# Substitutions in an antibody Fv modelled against a bacterial nucleoside 2-deoxyribosyltransferase

Target sequence: MSAKTTIFLSGGFKSDWQLKVINRYSEKFDFFNPRNHEIKEPHLYASWDIHYVRKCDILFAYMESTNPSGFGLMFELGMAYALNKTIILVDEKSHEDPVFAKYFKIAHQPSSNVFSNLEEAFLFLDKFV

Starting Fv: VH: QVQLVQSGAELKKPGSSVKVSCKASGYTITSYYMNWVKQAPGQGLEWIGRIKAFYDIIHYNQDFKDKATLTVDKSTNTAYMELSSLRSEDTAVYYCARETFAGPDDWGQGTLVTVSS VL: DIQMTQSPSTLSASVGDRVTITCKASENVHKFLSWYQQKPGKAPKLLIYGASNLQTGVPSRFSGSGSGTDFTLTISSLQPDDFATYYCGQNKRGLFTFGQGTKVEVK

Computed backbone of the complex, before any changes:
């Protein structure tokens, strides 16, 4: 049997959303979770994130309304696009902030699929396990 | 309940353009990708592109990037595909198809576009 | 661009036969693979999504298998209604591509 499909989890660290994704799909997918490396030096955790975006099959990016990812998500999404990765974007924040939505549109076009909440993204992933 | 009704057959001269409509009922057209697919006579299926108007997302097959233009009219719940600079090889049946989560799964009846001199 | 190659191009079969159609992707598409049936003059109909999941209303004699690059559609016992052309399609990066099709015709 082939190795499991790997998912890189891109998004903010102020909620438990990474655990929700992992707990739902741990038997079907392998995960690269940036919160697990515990690296505090910016240049070192950037190197870790860059390395594992290169290795993943799917980038799962979550722009959470109350837990935004800052510039890291956009950088990782751009890299994943250039490397022909599958990109799943969950964008909660654009529904709530028109100014943010205007500037964040560049993330939508390169994404393979864009959802407005985690539940929609889970309906999608459930079709492929 | 979901229905996609396409505009009628078109006979066009080379060099002209055509705009095919796909009217949706049973759902809000902006909330799902609408795909367009070409099938030339006796040939297989060829994906043209898809549009999700809620996010202003349009994805094109590279081969159709300069041929097809996809739009949506939210007020009439209708998707459109315009083909420009028509040539004889553009003669085909063109389908619209809604994509929920697994690719194109609800299809229109098809629109025959014939390009003849 | 991800290319999808189906085989065979044409298949002659009799009612009751087990029919197998294969689809090969030019790169790993994981399980982002669907199967469609098309009859002359009609729009395609989705049969299988996610490589192996049967669409609602599709008879259980249809099944799909595979992941990665090699996929199979199987009809366990061909019925008269199953003479049609079958297409695989991938949507790994939201840029859909179809295989060239397999015509299943009366032997």
């Amino acid at each position: 049997m082939s190795a499991k499909t790997t998912i890189f989890l891109s998004g903010g660290f102020k909620s438990d959303w990474q655990l929700k994704v992992i707990n739902r799909y741990s038997e079907k997918f392998d995960f690269f979770n940036p919160r697990n490396h515990e690296i505090k030096e910016p240049h070192l955790y950037a190197s870790w994130d860059i390395h594992y975006v290169r290795k993943c099959d799917i980038l799962f990016a979550y722009m959470e309304s109350t837990n935004p990812s800052g510039f890291g998500l956009m950088f990782e999404l751009g890299m994943a696009y250039a490397l022909n990765k599958t990109i799943i974007l969950v964008d909660e924040k654009s529904h709530e902030d028109p100014v943010f939505a205007k500037y964040f549109k560049i993330a939508h076009q390169p994404s393979s699929n864009v959802f407005s909440n985690l539940e929609e993204a889970f309906l999608f992933l459930d079709k492929f396990v | 309940q979901v229905q996609l009704v396409q505009s009628g057959a078109e006979l066009k001269k080379p060099g002209s353009s055509v705009k095919v409509s796909c009217k949706a009922s049973g759902y809000t057209i902006t909330s799902y990708y609408m795909n367009w697919v070409k099938q030339a006579p006796g040939q297989g299926l060829e994906w043209i592109g898809r549009i999700k108007a809620f996010y202003d997302i349009i994805h094109y097959n590279q081969d159709f990037k300069d041929k097809a233009t996809l739009t949506v009219d939210k007020s009439t719940n209708t998707a459109y595909m315009e083909l420009s600079s028509l040539r004889s090889e553009d003669t085909a049946v063109y389908y619209c198809a809604r994509e929920t989560f697994a690719g194109p799964d609800d299809w229109g009846q098809g629109t025959l576009v014939t390009v003849s001199s | 661009d991800i290319q999808m190659t189906q085989s065979p191009s044409t298949l002659s079969a009799s009612v009751g036969d087990r029919v197998t159609i294969t689809c090969k992707a030019s790169e790993n598409v994981h399980k982002f693979l669907s199967w469609y049936q098309q009859k002359p003059g009609k729009a395609p109909k989705l049969l299988i999504y996610g490589a192996s999941n049967l669409q609602t209303g599709v008879p259980s004699r249809f099944s799909g298998s595979g992941s990665g690059t090699d996929f199979t559609l199987t009809i366990s016992s061909l019925q008269p209604d199953d003479f049609a052309t079958y297409y695989c399609g991938q949507n790994k990066r939201g840029l859909f591509t179809f295989g060239q099709g397999t015509k299943v015709e009366v032997k």

The modelled site on this enzyme includes helical residues K105, H108, Q109, L123, F124, K127 and F128, strand residues I58, T86, V114 and F115, and loop residues N84, K85 and S112. Antibody residues are marked VH or VL, and numbering is sequential along each chain. All structures and substitution effects come from computational prediction, not measurement. Each candidate is built from and compared with the working design, the best obtained up to that point.

## 1. VL position 94

VL changes from G to F at position 94, in CDR-L3. Judged against the working design, the candidate's predicted hold on the target is looser. The glycine only grazes target S112, and with phenylalanine the Fv cannot be placed reliably. There may be too little room for a ring, or the loop may need glycine's flexibility.

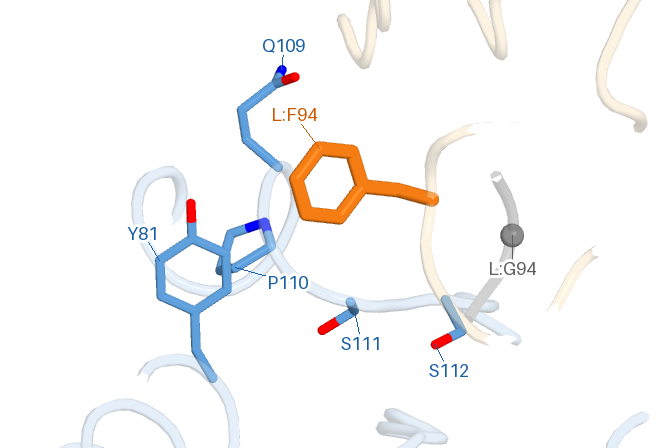
VL G to F at position 94 near target Q109, P110, S111 and S112, with the old side chain gray, the new one orange and target residues blue. These views use one predicted model apiece and draw its polar contacts as dashes; the text goes by what most predictions agree on, which may be fewer bonds.

## 2. VH positions 33 and 101, VL position 30

VH changes from Y to R at position 33 and F to I at position 101, and VL from H to G at position 30. Predicted affinity falls far below the working design's. VH Y33 brushes target S112 to V114, VH F101 packs against target F115, L123 and F124, and VL H30 meets target D57 and hydrogen-bonds to T5. No dependable complex emerges after substitution, and the loss cannot be assigned to one change.

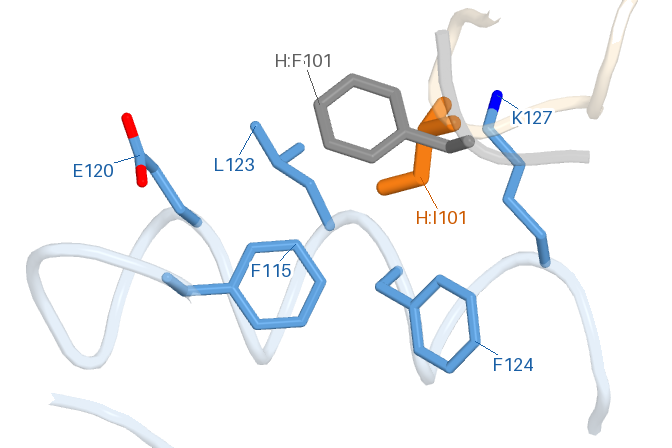
VH F to I at position 101, overlaid on the earlier pose, with target F115, L123 and F124.

## 3. VH positions 50 and 101, VL position 50

VH changes from R to K at position 50 and F to V at position 101, and VL from G to A at position 50. The candidate's computed affinity decreases sharply, and its placement is uncertain. VH R50 hydrogen-bonds to the target S112 backbone, which the shorter lysine may not reach. Valine offers less nonpolar surface than VH F101, while alanine adds a methyl beside target K127 and F128. Any of these could contribute.

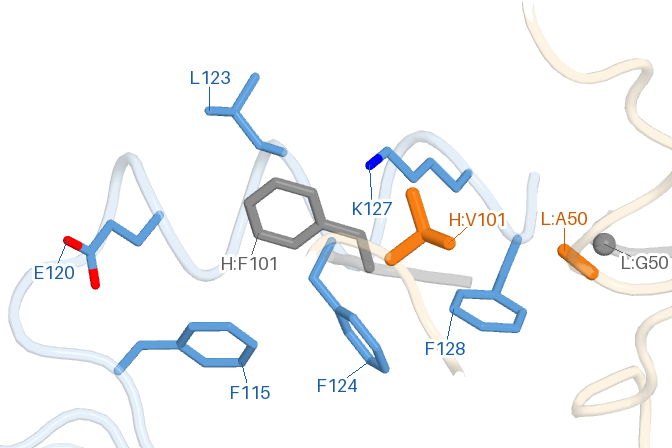
VH F to V at position 101 and VL G to A at position 50, with target F115, L123, F124, K127 and F128.

## 4. VL positions 50 and 93

VL changes from G to K at position 50 and R to K at position 93. One would expect this candidate to bind much more weakly than the working design. VL R93 lies against target N84 and K85 and hydrogen-bonds to the N84 backbone. Lysine keeps that charge but loses the flat guanidinium, and the other new lysine could repel target K127. Neither idea can be checked without a reliable model of the complex.

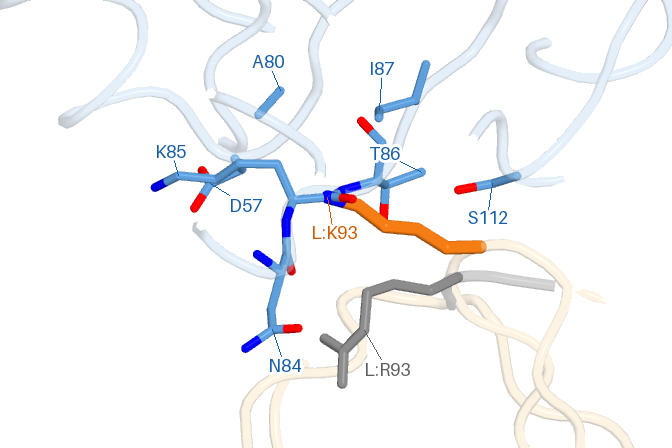
VL R to K at position 93, overlaid on the earlier pose, with target N84, K85 and T86.

## 5. VH position 33, VL position 93

VH changes from Y to T at position 33, and VL from R to Y at position 93. With both in place, the target is predicted to be engaged far worse than by the working design. The binding geometry is unresolved. Losing the arginine's bond to target N84 is a plausible cause, as is removing the VH ring beside target S112.

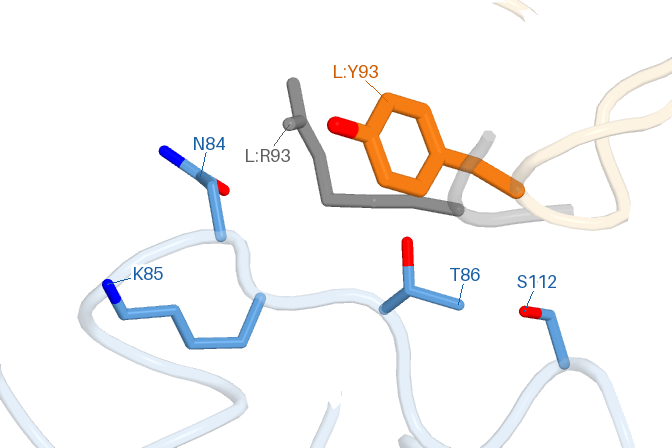
VL R to Y at position 93, with target N84, K85 and T86.

## 6. VH position 50, VL position 92

VH changes from R to K at position 50, and VL from K to R at position 92. Together these greatly weaken predicted binding, leaving no trustworthy pose. VL K92 bonds to target T86 through its own backbone, which arginine could also do. VH R50, which bonds to target S112, is therefore the likelier sensitive position, although it is not tested alone.

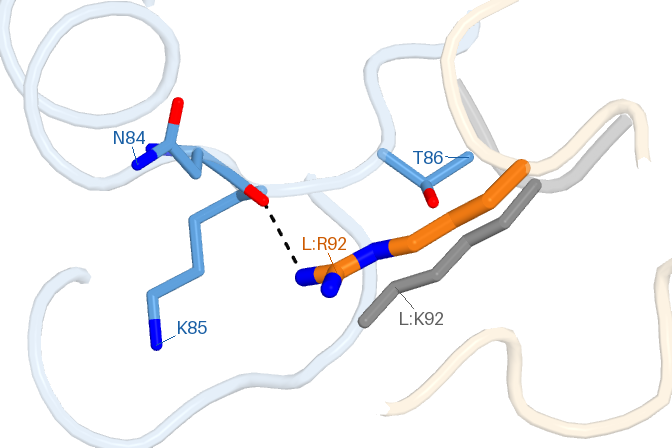
VL K to R at position 92, with target N84, K85 and T86.

## 7. VH position 57, VL position 94

VH changes from I to E at position 57, and VL from G to A at position 94. Judged against the working design, the modelled hold is far looser, with no well-defined placement. VH I57 rests on target H108 and V114, where a carboxylate would probably be costly to bury. The glycine near target S112 is lost too, so the cause remains open.

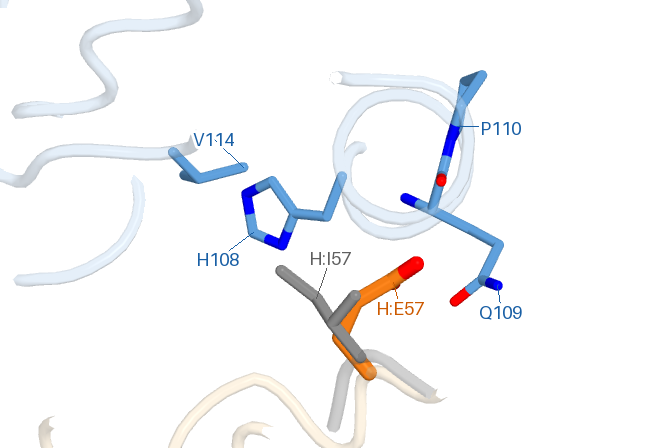
VH I to E at position 57, overlaid on the earlier pose, with target H108, Q109 and V114.

## 8. VH positions 33 and 56

VH changes from Y to H at position 33 and D to S at position 56. The affinity prediction shows a steep decline from the working design, and the pose is unreliable. Uncharged serine cannot reproduce the salt bridge from VH D56 to target K105. Histidine also puts a smaller, more polar ring near target V114, and either change may matter.

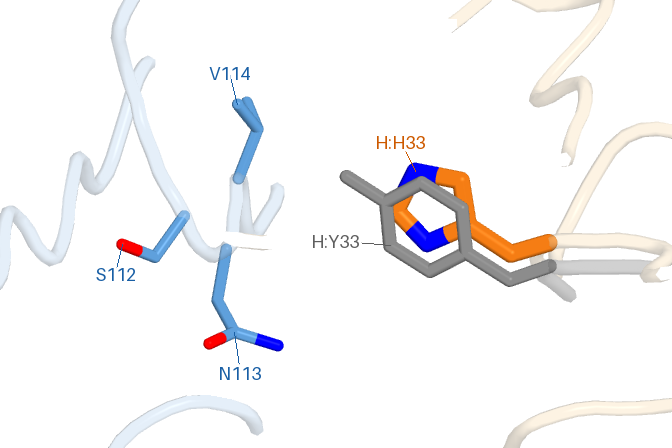
VH Y to H at position 33, with target S112, N113 and V114.

## 9. VH position 54, VL positions 32 and 49

VH changes from F to L at position 54, and VL from F to W at position 32 and Y to K at position 49. The candidate's predicted affinity decreases. VH position 54 loses its contact with target H95, and VL position 49 its contact with target K127. VL W32 retains target T86, F124 and F128 but loses I58, while VH F101 loses target F115. This thinner packing probably explains the decline.

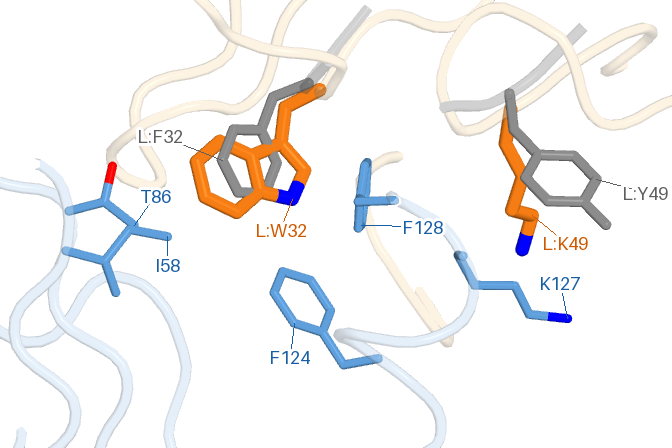
VL F to W at position 32 and Y to K at position 49, with target I58, T86, F124, K127 and F128.

## 10. VL position 31

VL changes from K to L at position 31, in CDR-L1. One would expect this candidate to bind more tightly than the working design. Lysine grazes target F128 and V129, and leucine grazes only F128, so added contact does not explain the gain. An uncharged aliphatic group may simply suit this nonpolar neighbourhood better. The substitution is carried forward.

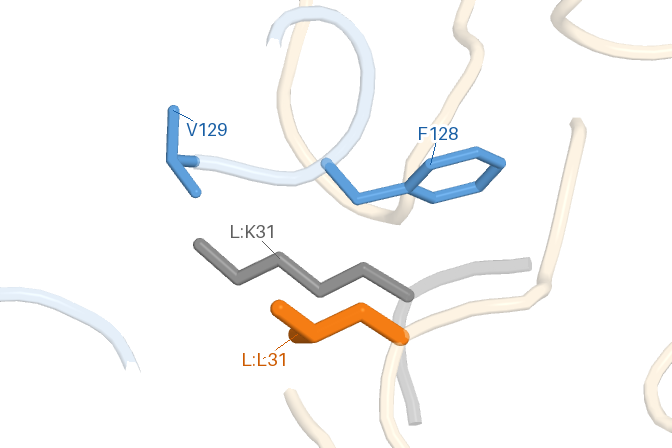
VL K to L at position 31, with target F128 and V129.

## 11. VH positions 57 and 58

VH changes from I to V at position 57 and I to Y at position 58. With both in place, predicted engagement is better than in the working design. VH position 57 keeps target H108 and exchanges V114 for Q109. VH position 58 retains its hydrogen bond to target Q109, made through the antibody backbone. These contacts do not reveal which substitution helps, and both are carried forward.

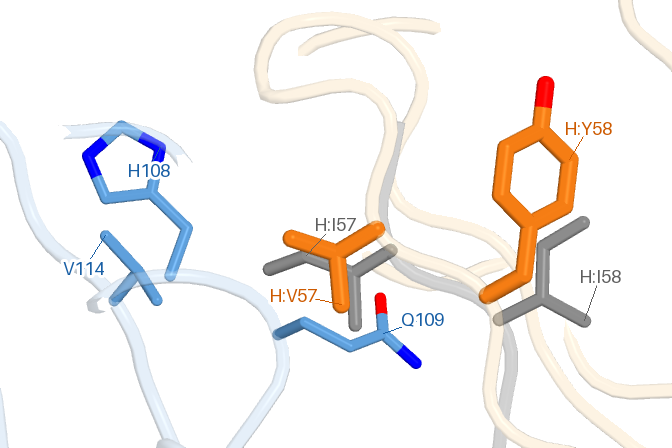
VH I to V at position 57 and I to Y at position 58, with target H108, Q109 and V114.

## 12. VL position 31

VL changes from L to S at position 31. This greatly weakens predicted binding. In the working design the leucine now rests against target F128, and so does the serine, so no contact is lost outright. The order of leucine, then lysine, then serine suggests that this position benefits from a sizeable hydrocarbon surface, which lysine's stem partly supplies.

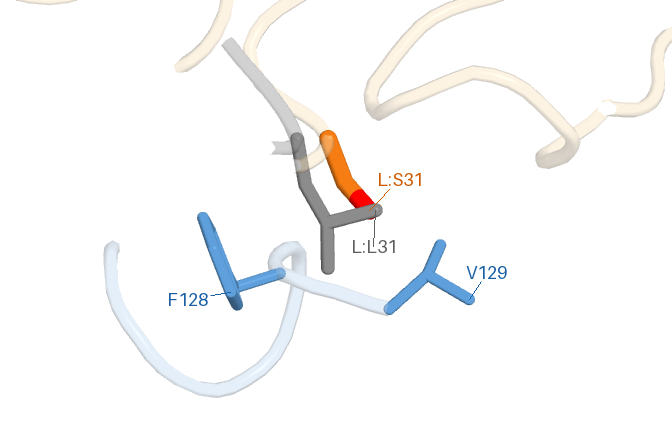
VL L to S at position 31, with target F128 and V129.

## 13. VH positions 59 and 101

VH changes from H to L at position 59 and F to D at position 101. Judged against the working design, the computed hold is much looser, and no reliable placement is found. Leucine cannot replace the histidine's hydrogen bond to the target Q109 backbone. Aspartate would bring charge to the largely nonpolar patch of target F115, L123, F124 and K127. Both are plausible liabilities.

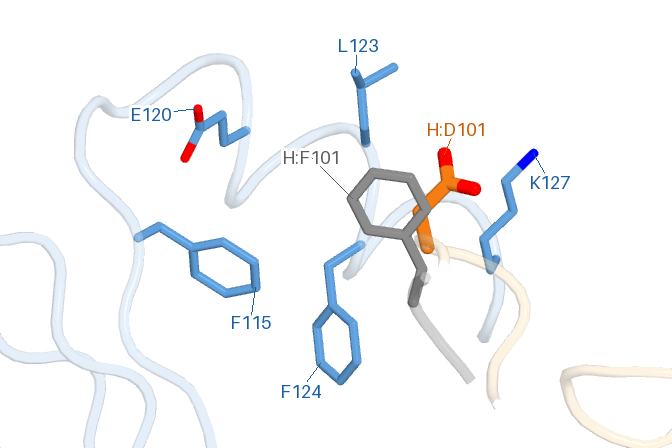
VH F to D at position 101, with target F115, L123, F124 and K127.

## 14. VH positions 33 and 57, VL position 96

VH changes from Y to F at position 33 and V to I at position 57, and VL from F to W at position 96. The affinity prediction improves on the working design. Light contact from VH position 33 narrows from target S111 through V114 to S112 alone. The restored VH I57 keeps target H108 and regains V114 in place of Q109. Neither ring at VL position 96 contacts the target consistently, so any effect there is probably indirect. No single substitution can be credited, and all three are carried forward.

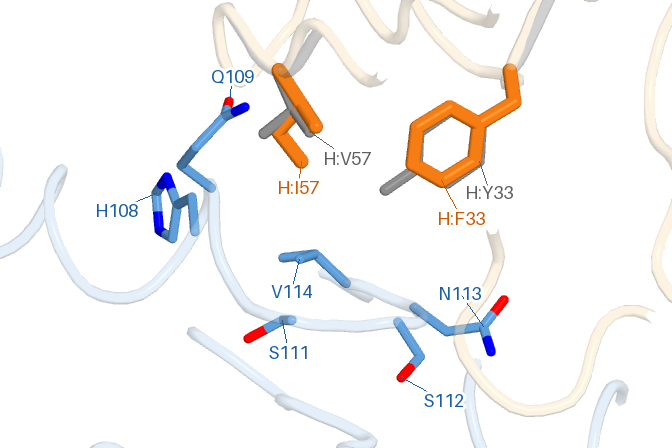
VH V to I at position 57 and Y to F at position 33, with target H108, Q109, S112 and V114.

## 15. VH position 101, VL position 50

VH changes from F to W at position 101, and VL from G to N at position 50. The candidate's predicted affinity decreases sharply. Tryptophan keeps target F115, L123, F124 and K127 but loses E120, while asparagine presses against target F128, which glycine only grazes. These modest shifts do not explain so large a drop, though crowding at either position is possible.

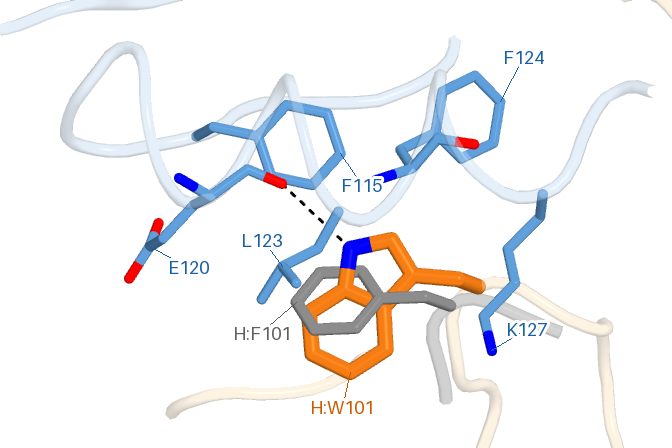
VH F to W at position 101, with target F115, E120, L123, F124 and K127.

## 16. VL position 92

VL changes from K to L at position 92. One would expect this candidate to bind about as tightly as the working design. The hydrogen bond to target T86 persists, consistent with its use of the antibody backbone. VH H59 gains a bond to the target S111 backbone and VL H30 one to target T5, while VL F32 loses contact with T86. The substitution is not retained.

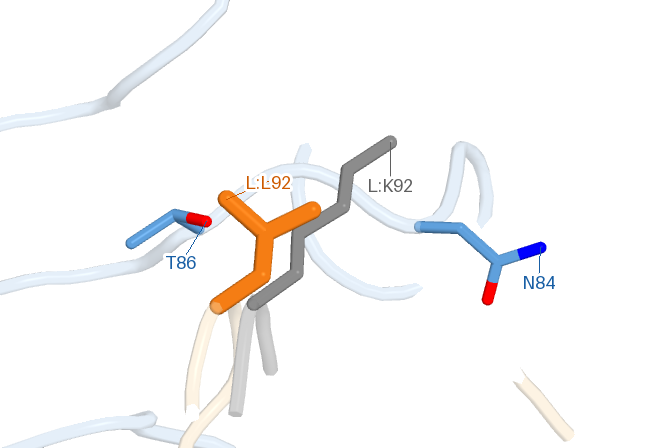
VL K to L at position 92, with target N84 and T86.

## The final design and what the target favors

Candidate 14 is the best overall, with a confidently modelled interface and predicted binding far better than at the start. It differs from the starting Fv by VH F33, VH Y58, VL L31 and VL W96.

Final Fv: VH: QVQLVQSGAELKKPGSSVKVSCKASGYTITSYFMNWVKQAPGQGLEWIGRIKAFYDIYHYNQDFKDKATLTVDKSTNTAYMELSSLRSEDTAVYYCARETFAGPDDWGQGTLVTVSS VL: DIQMTQSPSTLSASVGDRVTITCKASENVHLFLSWYQQKPGKAPKLLIYGASNLQTGVPSRFSGSGSGTDFTLTISSLQPDDFATYYCGQNKRGLWTFGQGTKVEVK

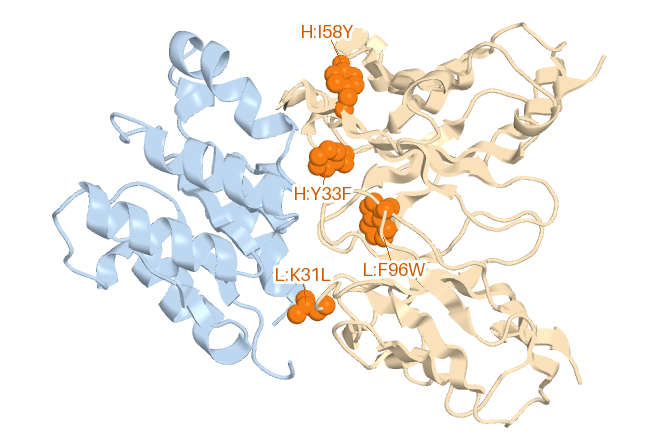
The whole final complex, with the target pale blue, the Fv pale orange and side chains that differ from the start as orange spheres.

The predictions favor nonpolar cover for the target's F124 and F128 region: phenylalanine at VH 101 against target F115, L123 and F124, phenylalanine at VL 32 against target I58 and F128, and leucine at VL 31 beside F128. At target H108 and V114, they favor VH Y55 and a branched aliphatic residue at VH 57.

The favored polar contacts largely involve the target backbone, with VH R50 bonding to S112, VH K52 to V114, VH H59 to Q109, VL N53 to K127 and VL R93 to N84. Acidic VH D56 pairs with target K105. VH 58 and VL 92 bond through their own backbones and accept some side-chain variation.

The clearest substitutions to avoid, each tested alone, are serine at VL 31 and phenylalanine at VL 94. The predictions also disfavor every candidate that replaces VH F101, VH R50, VL G50 or VL R93, or puts R, T or H at VH 33, although those changes always come in combination with others.